User: What is the target, and where does the binder sit on it?

Model: The target is a metallo-beta-lactamase domain-containing protein from Porphyromonas, possibly just one domain of it. The site spans helix, strand and loop, and mixes nonpolar side chains with a few polar and charged ones. All the structures and binding outcomes discussed here are computed, and none is measured.

User: The binder is a nanobody, and both chains are numbered sequentially, with no antibody scheme.

Target: MDSTYIHRPSFAAHRLIIGETSFSYPLLWLDTTSGCWELSSFSHESEAVVFLSGSLLLCPADLSPHLPADTQSVTLSEMQSRLHLLQTVPVHLYHFPTVSSLAHLLR

Starting nanobody: EVQLVESGGGLVQAGGSLRLFCAASGFTLIDYSTAWLRQAPGKRREWVALISRDGSIYYADSVKDRFTISRDNAKNTVSLQMNSLKPEDTAIYFCARRKGIFGQLWGQGTQVTVSS

Co-folded model of the target and the binder:
């Protein structure tokens, strides 16, 4: 393996963005059984995760990554539903360290 | 009158091959991303292959190197060549055109059954 991040199971950040909605302090992991991203709330004390300052963006693999100007905050349950619907196509996970940063493809 | 119609499904023994077809009417497939998805009994629908407008191709890890997606612009079809089939490939296969970030236009599906 040539990268330590290829097989890390969990990512946390300040925000997760899907479309025009956001969720604060996400914990994302790739479920090895389903091959799908799953979402919960990040807890500092109880988890060994890669915390990435800034925003995580999940979007369809065939679209260019783009941070929207504004997002609507949603509940965990609402974002989980959106995540499920999104994953009927291939998706990429990107990290934006700041709002003006280039997207960093994580997976 | 925008439609997608899947065909080519059937029963095949493990190790065999099938070719699925997706015919579009009412629109031109090259202008959209087109995906193949499948749904096995008791499982959620999962994508297996996608060809984008610019021709970029994506495969799910479970089918990579066994399945090949292609587009025939003259016939306005997308096909999925499935080789080295396994019982776990048994599912209803759907062709989908993506509409926005979440919505998709779906066909009715075609059954693929792989016997051991």
């Amino acid at each position: 393996m040539d990268s330590t991040y290829i097989h890390r199971p969990s990512f946390a950040a300040h925000r997760l963005i899907i479309g025009e909605t956001s969720f604060s302090y996400p914990l994302l992991w790739l479920d090895t059984t389903s091959g799908c991203w799953e979402l919960s709330s990040f807890s500092h004390e109880s988890e060994a995760v890669v915390f990435l300052s800034g925003s995580l963006l999940l979007c369809p693999a065939d679209l260019s990554p783009h941070l929207p100007a504004d997002t609507q905050s949603v509940t965990l349950s609402e974002m989980q539903s959106r995540l499920h619907l999104l994953q009927t196509v291939p998706v990429h996970l990107y990290h934006f360290p700041t709002v003006s940063s280039l997207a960093h493809l994580l997976r | 009158e925008v439609q997608l119609v899947e065909s080519g499904g059937g029963l095949v023994q493990a190790g065999g091959s099938l070719r699925l077809f997706c015919a579009a009417s009412g629109f031109t497939l090259i202008d959209y991303s087109t995906a193949w998805l499948r749904q096995a009994p008791g499982k959620r629908r999962e994508w297996v292959a996608l060809i984008s407008r610019d021709g970029s191709i994506y495969y799910a890890d479970s089918v990579k190197d066994r399945f090949t997606i292609s587009r025939d612009n003259a016939k306005n079809t997308v096909s999925l060549q499935m080789n080295s089939l396994k019982p776990e490939d048994t599912a209803i296969y759907f062709c989908a055109r993506r509409k926005g970030i979440f919505g998709q236009l779906w066909g009715q599906g075609t059954q693929v059954t792989v016997s051991s």

Each mutant is made from the best design so far, the template, and compared with it. Binder Arg98, in CDR3, forms a salt bridge with target Asp62 and lies against Pro60, Leu63 and Val89. Is the Arg98 to Lys mutant predicted to bind more strongly than the template?

Model: No, it is predicted to be far weaker, and no reliable bound arrangement emerges. Lysine keeps the charge, so the site probably needs arginine's reach or its flat guanidinium group, which can offer a carboxylate paired hydrogen bonds.

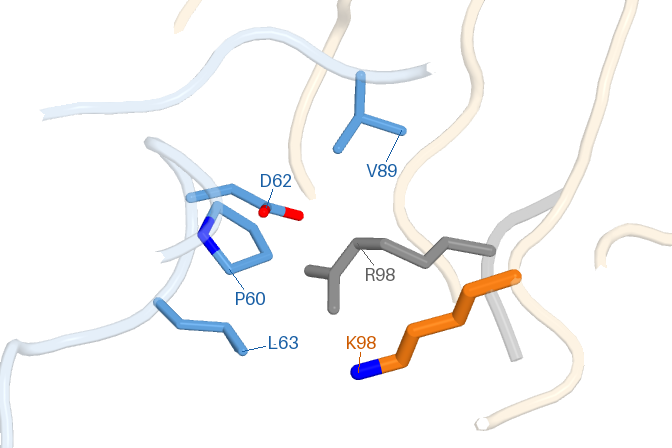
Arg98 to Lys overlaid on the template's pose, with the old side chain gray, the new one orange, and target Pro60, Asp62, Leu63 and Val89 blue. In every panel, a dashed line is a polar contact in that particular model; the discussion ignores those that don't recur across predictions.

User: Binder Tyr58, in CDR2, touches target Ala61 and Pro90 and hydrogen-bonds to the Ala61 backbone. Is Tyr58 to Arg predicted to be beneficial, detrimental or neutral?

Model: Detrimental in the prediction. The mutant cannot be placed on the target with confidence. A flexible, charged chain is probably a poor substitute for a ring resting on small nonpolar residues.

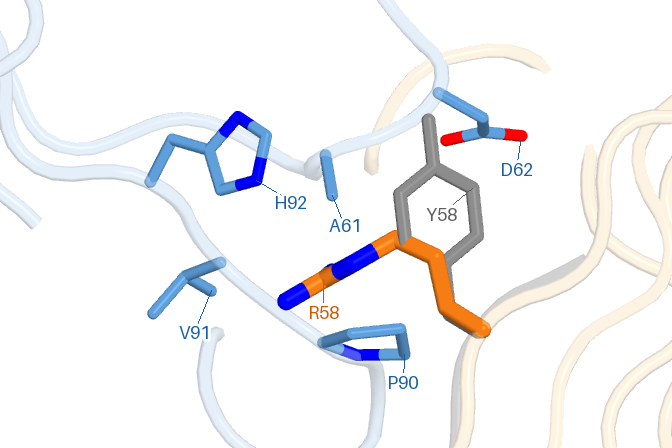
Tyr58 to Arg overlaid on the template's pose, near target Ala61, Asp62 and Pro90.

User: Binder Leu50, in CDR2, contacts target Asp62 and Pro90, while binder Ile101, in CDR3, meets target Pro60. With Leu50 to Ile and Ile101 to Ser together, is predicted binding stronger or weaker?

Model: Far weaker, as modelled, with no dependable pose. Serine gives up nonpolar surface and isoleucine moves a branch toward the backbone. Either could disturb packing, and this mutant cannot separate them.

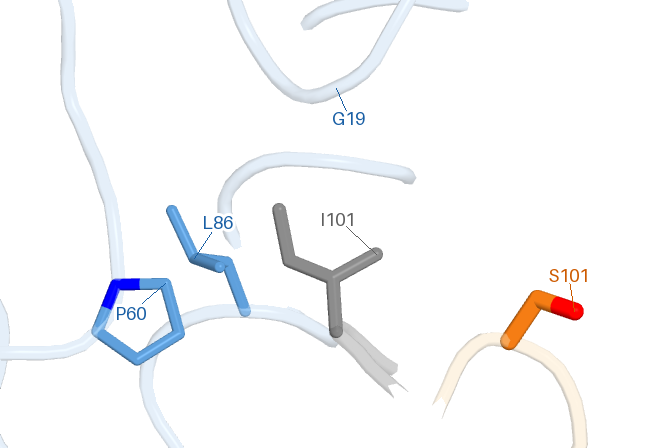
Ile101 to Ser overlaid on the template's pose, with target Gly19, Pro60 and Leu86.

User: Binder Gly100 has no steady contact, and its neighbor Ile101 touches target Pro60. Do Gly100 to Ser and Ile101 to Met reduce predicted binding?

Model: No, they increase predicted binding, and this mutant becomes the template. Ser100 stays off the target, but Met101 reaches target Gly19, Pro60 and Leu86, and binder Leu50 picks up target Val89. The longer, flexible methionine may fill this patch better, though the gain belongs to the pair.

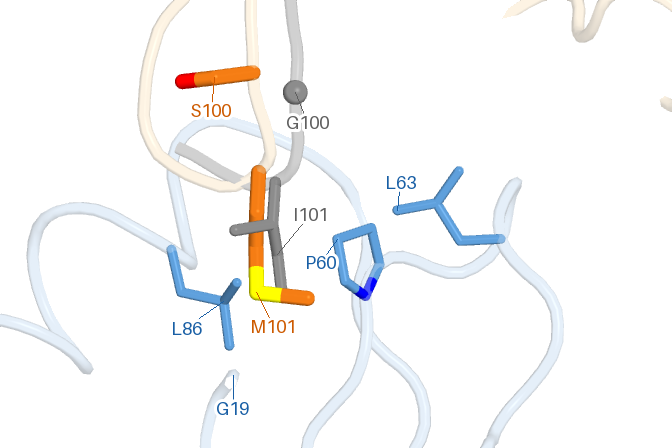
Ile101 to Met and Gly100 to Ser, with target Gly19, Pro60, Leu63 and Leu86.

User: Binder Ile57, in CDR2, makes no lasting contact. Is the Ile57 to Leu mutant expected to be a stronger binder?

Model: No, it is predicted to be about equivalent, so the template stays. Leucine does not engage the target either, as suits a mild change outside the interface.

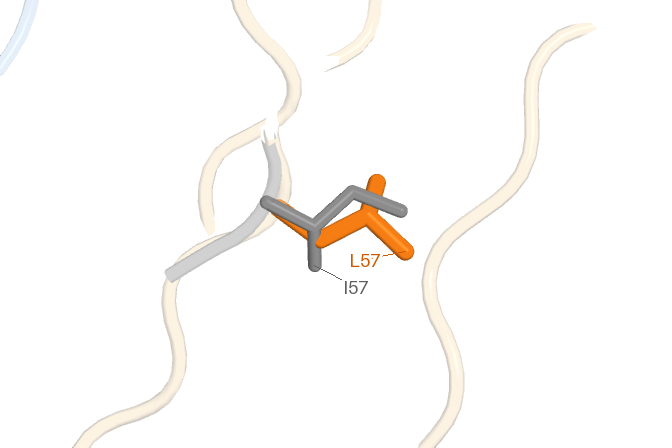
Ile57 to Leu, with no target residue near enough to draw.

User: Binder Leu50 now touches target Asp62, Val89 and Pro90. Which label fits the prediction for Leu50 to Ile alone: beneficial, detrimental or neutral?

Model: Detrimental, as computed. Ile50 keeps Asp62 and Val89 but loses Pro90. Binder Leu37 and Gln104 let go of target Thr88, and binder Arg98 leaves target Pro60, while it and binder Tyr58 gain packing against Asp62. Branching next to the backbone may nudge the whole interface into a poorer fit.

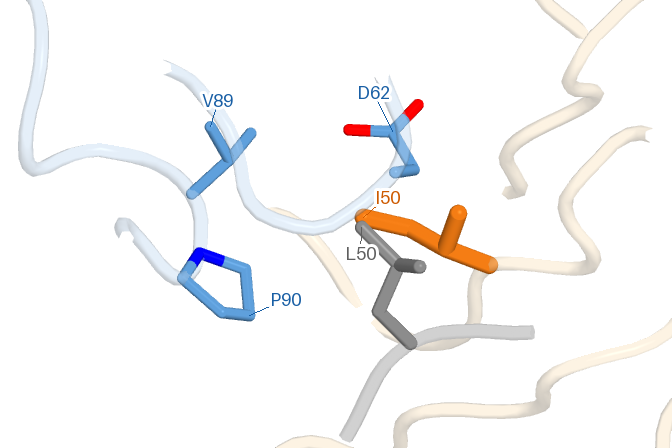
Leu50 to Ile, with target Asp62, Val89 and Pro90.

User: Binder Gly103, in CDR3, has no stable contact with the target. Is the Gly103 to Gln mutant modelled as stronger or weaker?

Model: Stronger in the prediction, and it becomes the template. Gln103 has no stable contact either, but binder Met101 gains target Leu63 while binder Phe102 loses target Leu85. The contacts do not clearly explain the gain. Replacing a flexible glycine might steady the loop.

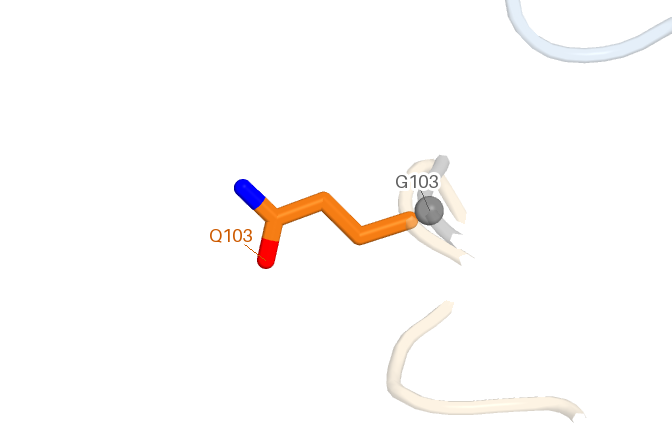
Gly103 to Gln, with no target residue in drawing range.

User: In this template, binder Leu50 touches target Asp62 and Pro90, and binder Arg98 rests on target Pro60 and pairs with Asp62. Do Leu50 to Ile and Arg98 to Leu reduce predicted binding?

Model: Yes, predicted binding falls sharply, and no trustworthy pose remains. Leucine cannot form the salt bridge, which probably adds to the cost already seen for Ile50 alone.

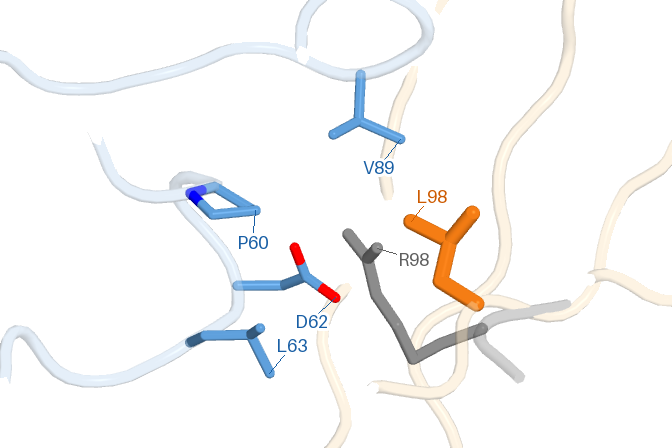
Arg98 to Leu overlaid on the template's pose, with target Pro60, Asp62, Leu63 and Val89.

User: Binder Phe102, in CDR3, sits against target Ile18, Arg82 and Leu86. Is the Phe102 to Tyr mutant predicted to be a stronger binder?

Model: No, it is computed to be far weaker. Tyr102 only grazes target Gly19, Glu20 and Arg82, and binder Met101 loses target Leu63. The added hydroxyl probably finds neither room nor a hydrogen-bond partner in this largely nonpolar patch, and so displaces the ring.

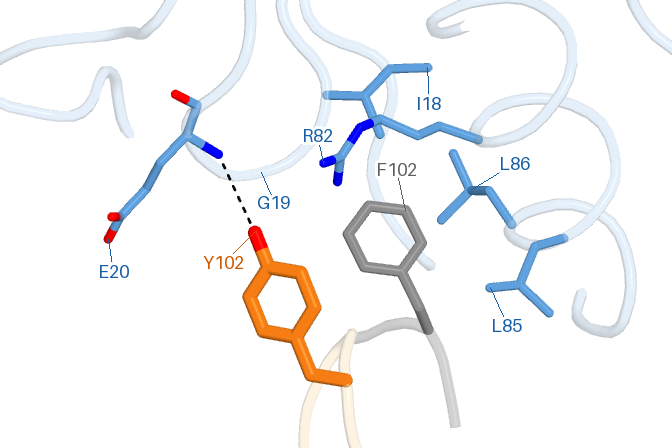
Phe102 to Tyr, with target Ile18, Gly19, Glu20, Arg82, Leu85 and Leu86.

User: Binder Thr28, in CDR1, has no regular partner on the target. Is Thr28 to Asn beneficial, detrimental or neutral in the prediction?

Model: Neutral, as modelled, and it is not kept. Asn28 finds no partner either, so exchanging small polar residues here seems to matter little.

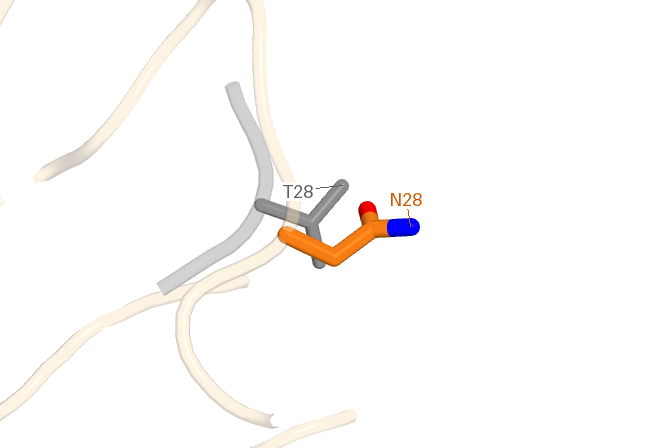
Thr28 to Asn, with no target residue close enough to show.

User: Binder Asp54 and Ile57, both in CDR2, lack steady contacts. Does combining Asp54 to Ser with Ile57 to Leu give a stronger or weaker predicted binder?

Model: A weaker one, by prediction. Neither new residue engages the target, though binder Met101 loses target Leu63. Ile57 to Leu is neutral on an earlier template, so suspicion falls on Asp54 to Ser or the combination, but the contacts offer no clear cause.

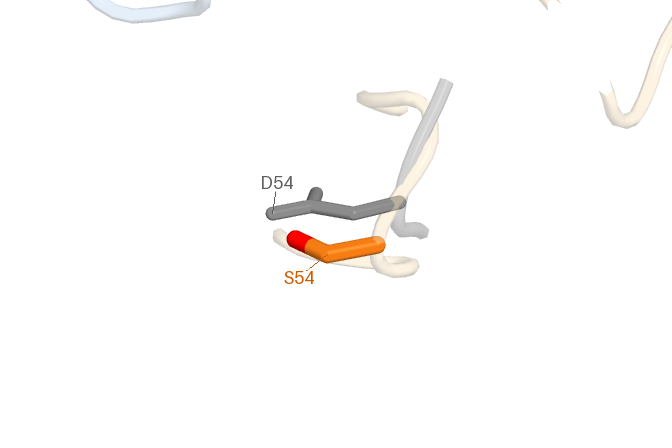
Asp54 to Ser, with no target residue near enough to draw.

User: Binder Arg98 still touches target Pro60 and bridges to Asp62. Does Arg98 to Pro reduce predicted binding?

Model: Yes, it greatly reduces predicted binding, leaving the nanobody without a convincing placement. Proline removes the charge and may distort the backbone. Lysine and leucine also fare badly here, so losing arginine's grip on Asp62 is the likely common cause.

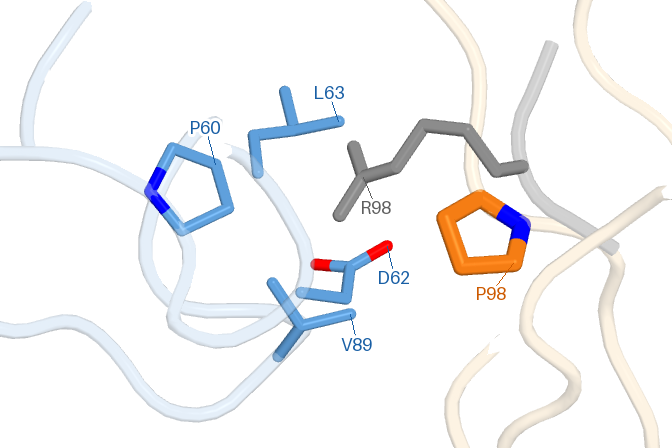
Arg98 to Pro overlaid on the template's pose, with target Pro60, Asp62, Leu63 and Val89.

User: Binder Ser56, in CDR2, has no lasting contact, while binder Met101 touches target Gly19, Pro60, Leu63 and Leu86. Is the mutant with Ser56 to Lys and Met101 to Leu expected to bind more strongly?

Model: No, it is predicted to be far weaker. Lys56 stays off the target, Leu101 retains only Pro60, and binder Phe102 regains target Leu85. Thinner packing or the added charge could be responsible, and the pair does not reveal which.

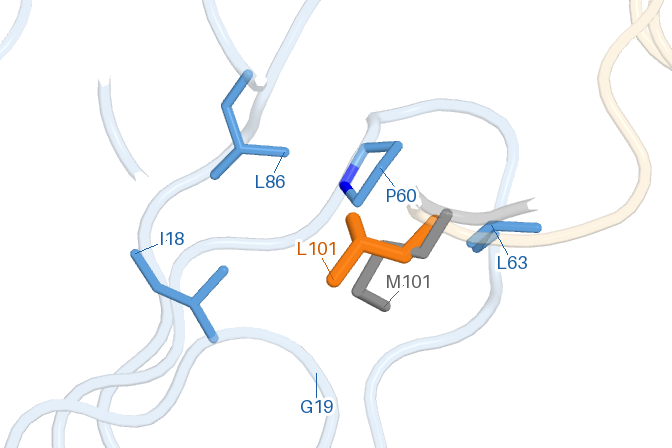
Met101 to Leu, with target Ile18, Gly19, Pro60, Leu63 and Leu86.

User: Binder Gln104, in CDR3, hydrogen-bonds to target Thr88. Choose a predicted label for Gln104 to Phe: beneficial, detrimental or neutral.

Model: Beneficial, as computed, and this mutant becomes the template. Phe104 lies against target Thr88 and Val89. Binder Arg98, Phe102 and Trp106 gain packing with target Asp62, Leu85 and Thr88 respectively, while binder Trp47 leaves Thr88 and binder Leu50 and Tyr58 leave target Pro90. Covering nonpolar surface with a ring is probably worth more than a hydrogen bond that water can also supply.

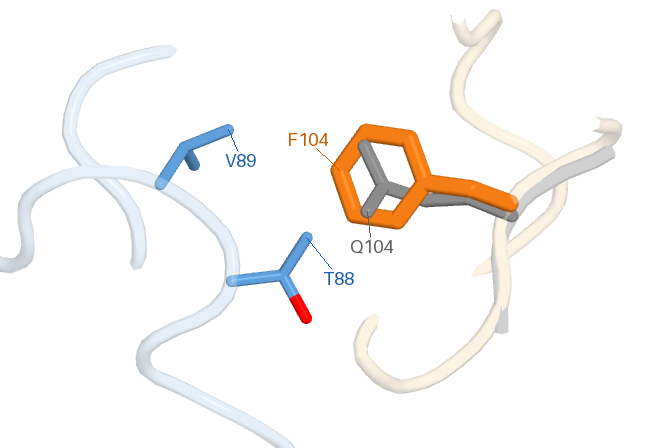
Gln104 to Phe, with target Thr88 and Val89.

User: Binder Phe102 now contacts target Ile18, Arg82, Leu85 and Leu86. Is the Phe102 to Leu mutant predicted to be stronger or weaker?

Model: Neither, it is modelled about on par, so Phe102 stays. Leucine keeps all those partners except Ile18, which binder Met101 takes up. Set beside the tyrosine result, this suggests that nonpolar character matters more here than an aromatic ring.

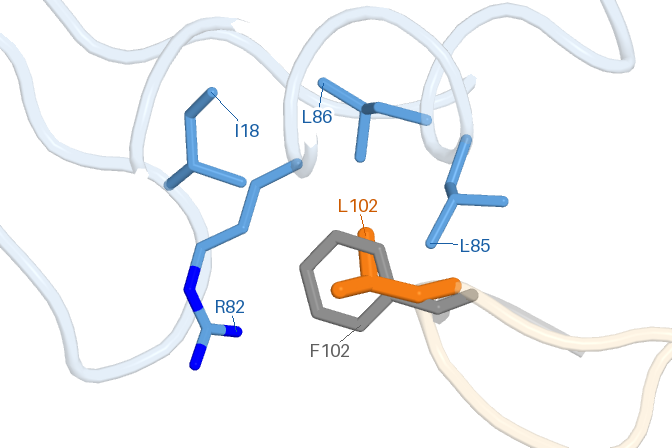
Phe102 to Leu, with target Ile18, Arg82, Leu85 and Leu86.

User: Binder Leu50 now rests against target Asp62 and Val89. Does Leu50 to Met reduce predicted binding?

Model: No, predicted binding holds, and the template is unchanged. Methionine keeps both contacts. Like leucine, and unlike isoleucine, it is unbranched at the first side-chain carbon, which may be why it fits.

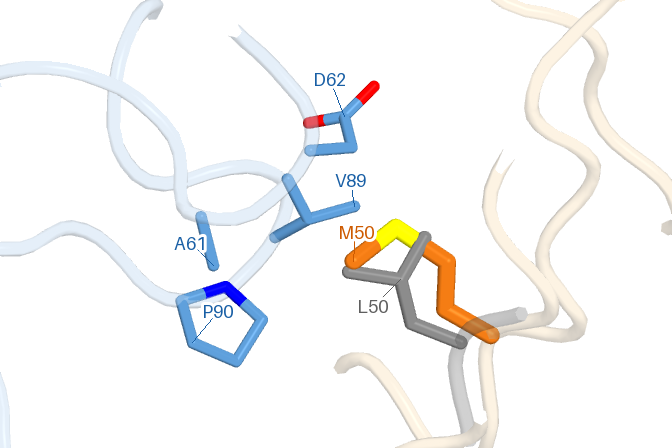
Leu50 to Met, with target Ala61, Asp62, Val89 and Pro90.

User: Binder Met101 touches target Gly19, Pro60, Leu63 and Leu86. Does Met101 to Leu alone give a stronger predicted binder?

Model: No, it is predicted to be about equivalent, and Met101 stays. Leucine holds Pro60 and Leu86, which appears to be enough. That points toward Ser56 to Lys in the earlier pair, although the template has since gained Phe104, which may make leucine easier to accommodate.

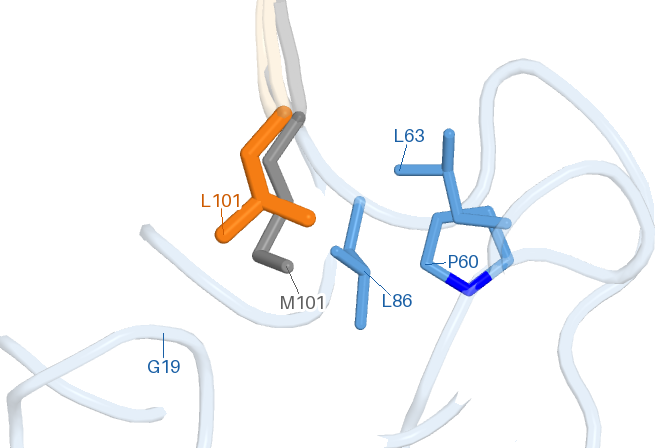
Met101 to Leu, with target Gly19, Pro60, Leu63 and Leu86.

User: Binder Ser33, in CDR1, touches target Asp62 and hydrogen-bonds to it. Is Ser33 to Val predicted to be beneficial, detrimental or neutral?

Model: Strongly detrimental in the prediction, with no well-defined pose. Valine removes the hydroxyl and adds nonpolar bulk, probably crowding the Asp62 carboxylate while depriving it of a partner.

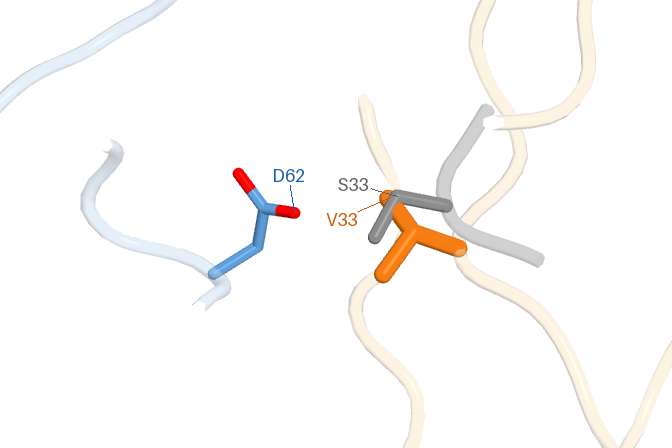
Ser33 to Val overlaid on target Asp62's surroundings.

User: Which design comes out best overall?

Model: The one carrying Gly100 to Ser, Ile101 to Met, Gly103 to Gln and Gln104 to Phe, all in CDR3. It is predicted to bind far better than the starting nanobody, and its interface is modelled with confidence.

Its sequence: EVQLVESGGGLVQAGGSLRLFCAASGFTLIDYSTAWLRQAPGKRREWVALISRDGSIYYADSVKDRFTISRDNAKNTVSLQMNSLKPEDTAIYFCARRKSMFQFLWGQGTQVTVSS

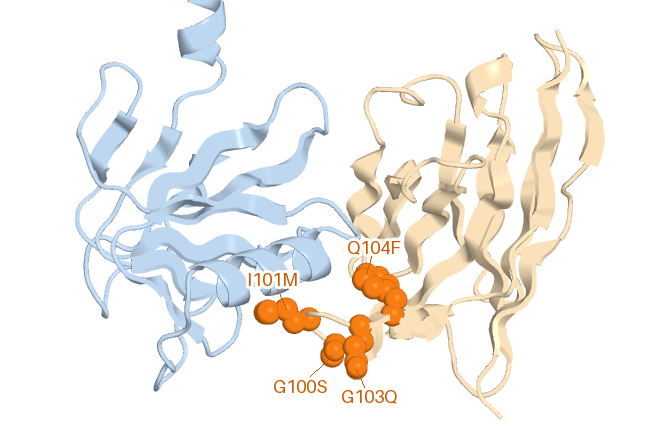
The whole final complex, with the target pale blue, the binder pale orange and the side chains that differ from the start as orange spheres.

User: What does this target want from a binder?

Model: The predictions favor a precise polar anchor on target Asp62, with arginine at binder position 98 for the salt bridge and serine at 33 for the hydrogen bond. Beside it they favor tyrosine at 58 against target Ala61, and leucine or methionine at 50 against target Asp62 and Val89.

They also favor nonpolar packing from CDR3: methionine at 101 over target Pro60 and Leu86, phenylalanine at 102 against the target helix bearing Arg82, Leu85 and Leu86, and phenylalanine at 104 on target Thr88 and Val89. In the best design, leucine does about as well at either 101 or 102, and the framework's Trp47 and Trp106 add contacts. Glutamine is preferred to glycine at 103 without steadily touching the target.

The predictions argue against replacing binder Arg98, even with lysine, and against valine at 33, isoleucine at 50, arginine at 58 and tyrosine at 102. Serine at 54 or 101 and lysine at 56 are suspect too, though each appears only alongside another replacement.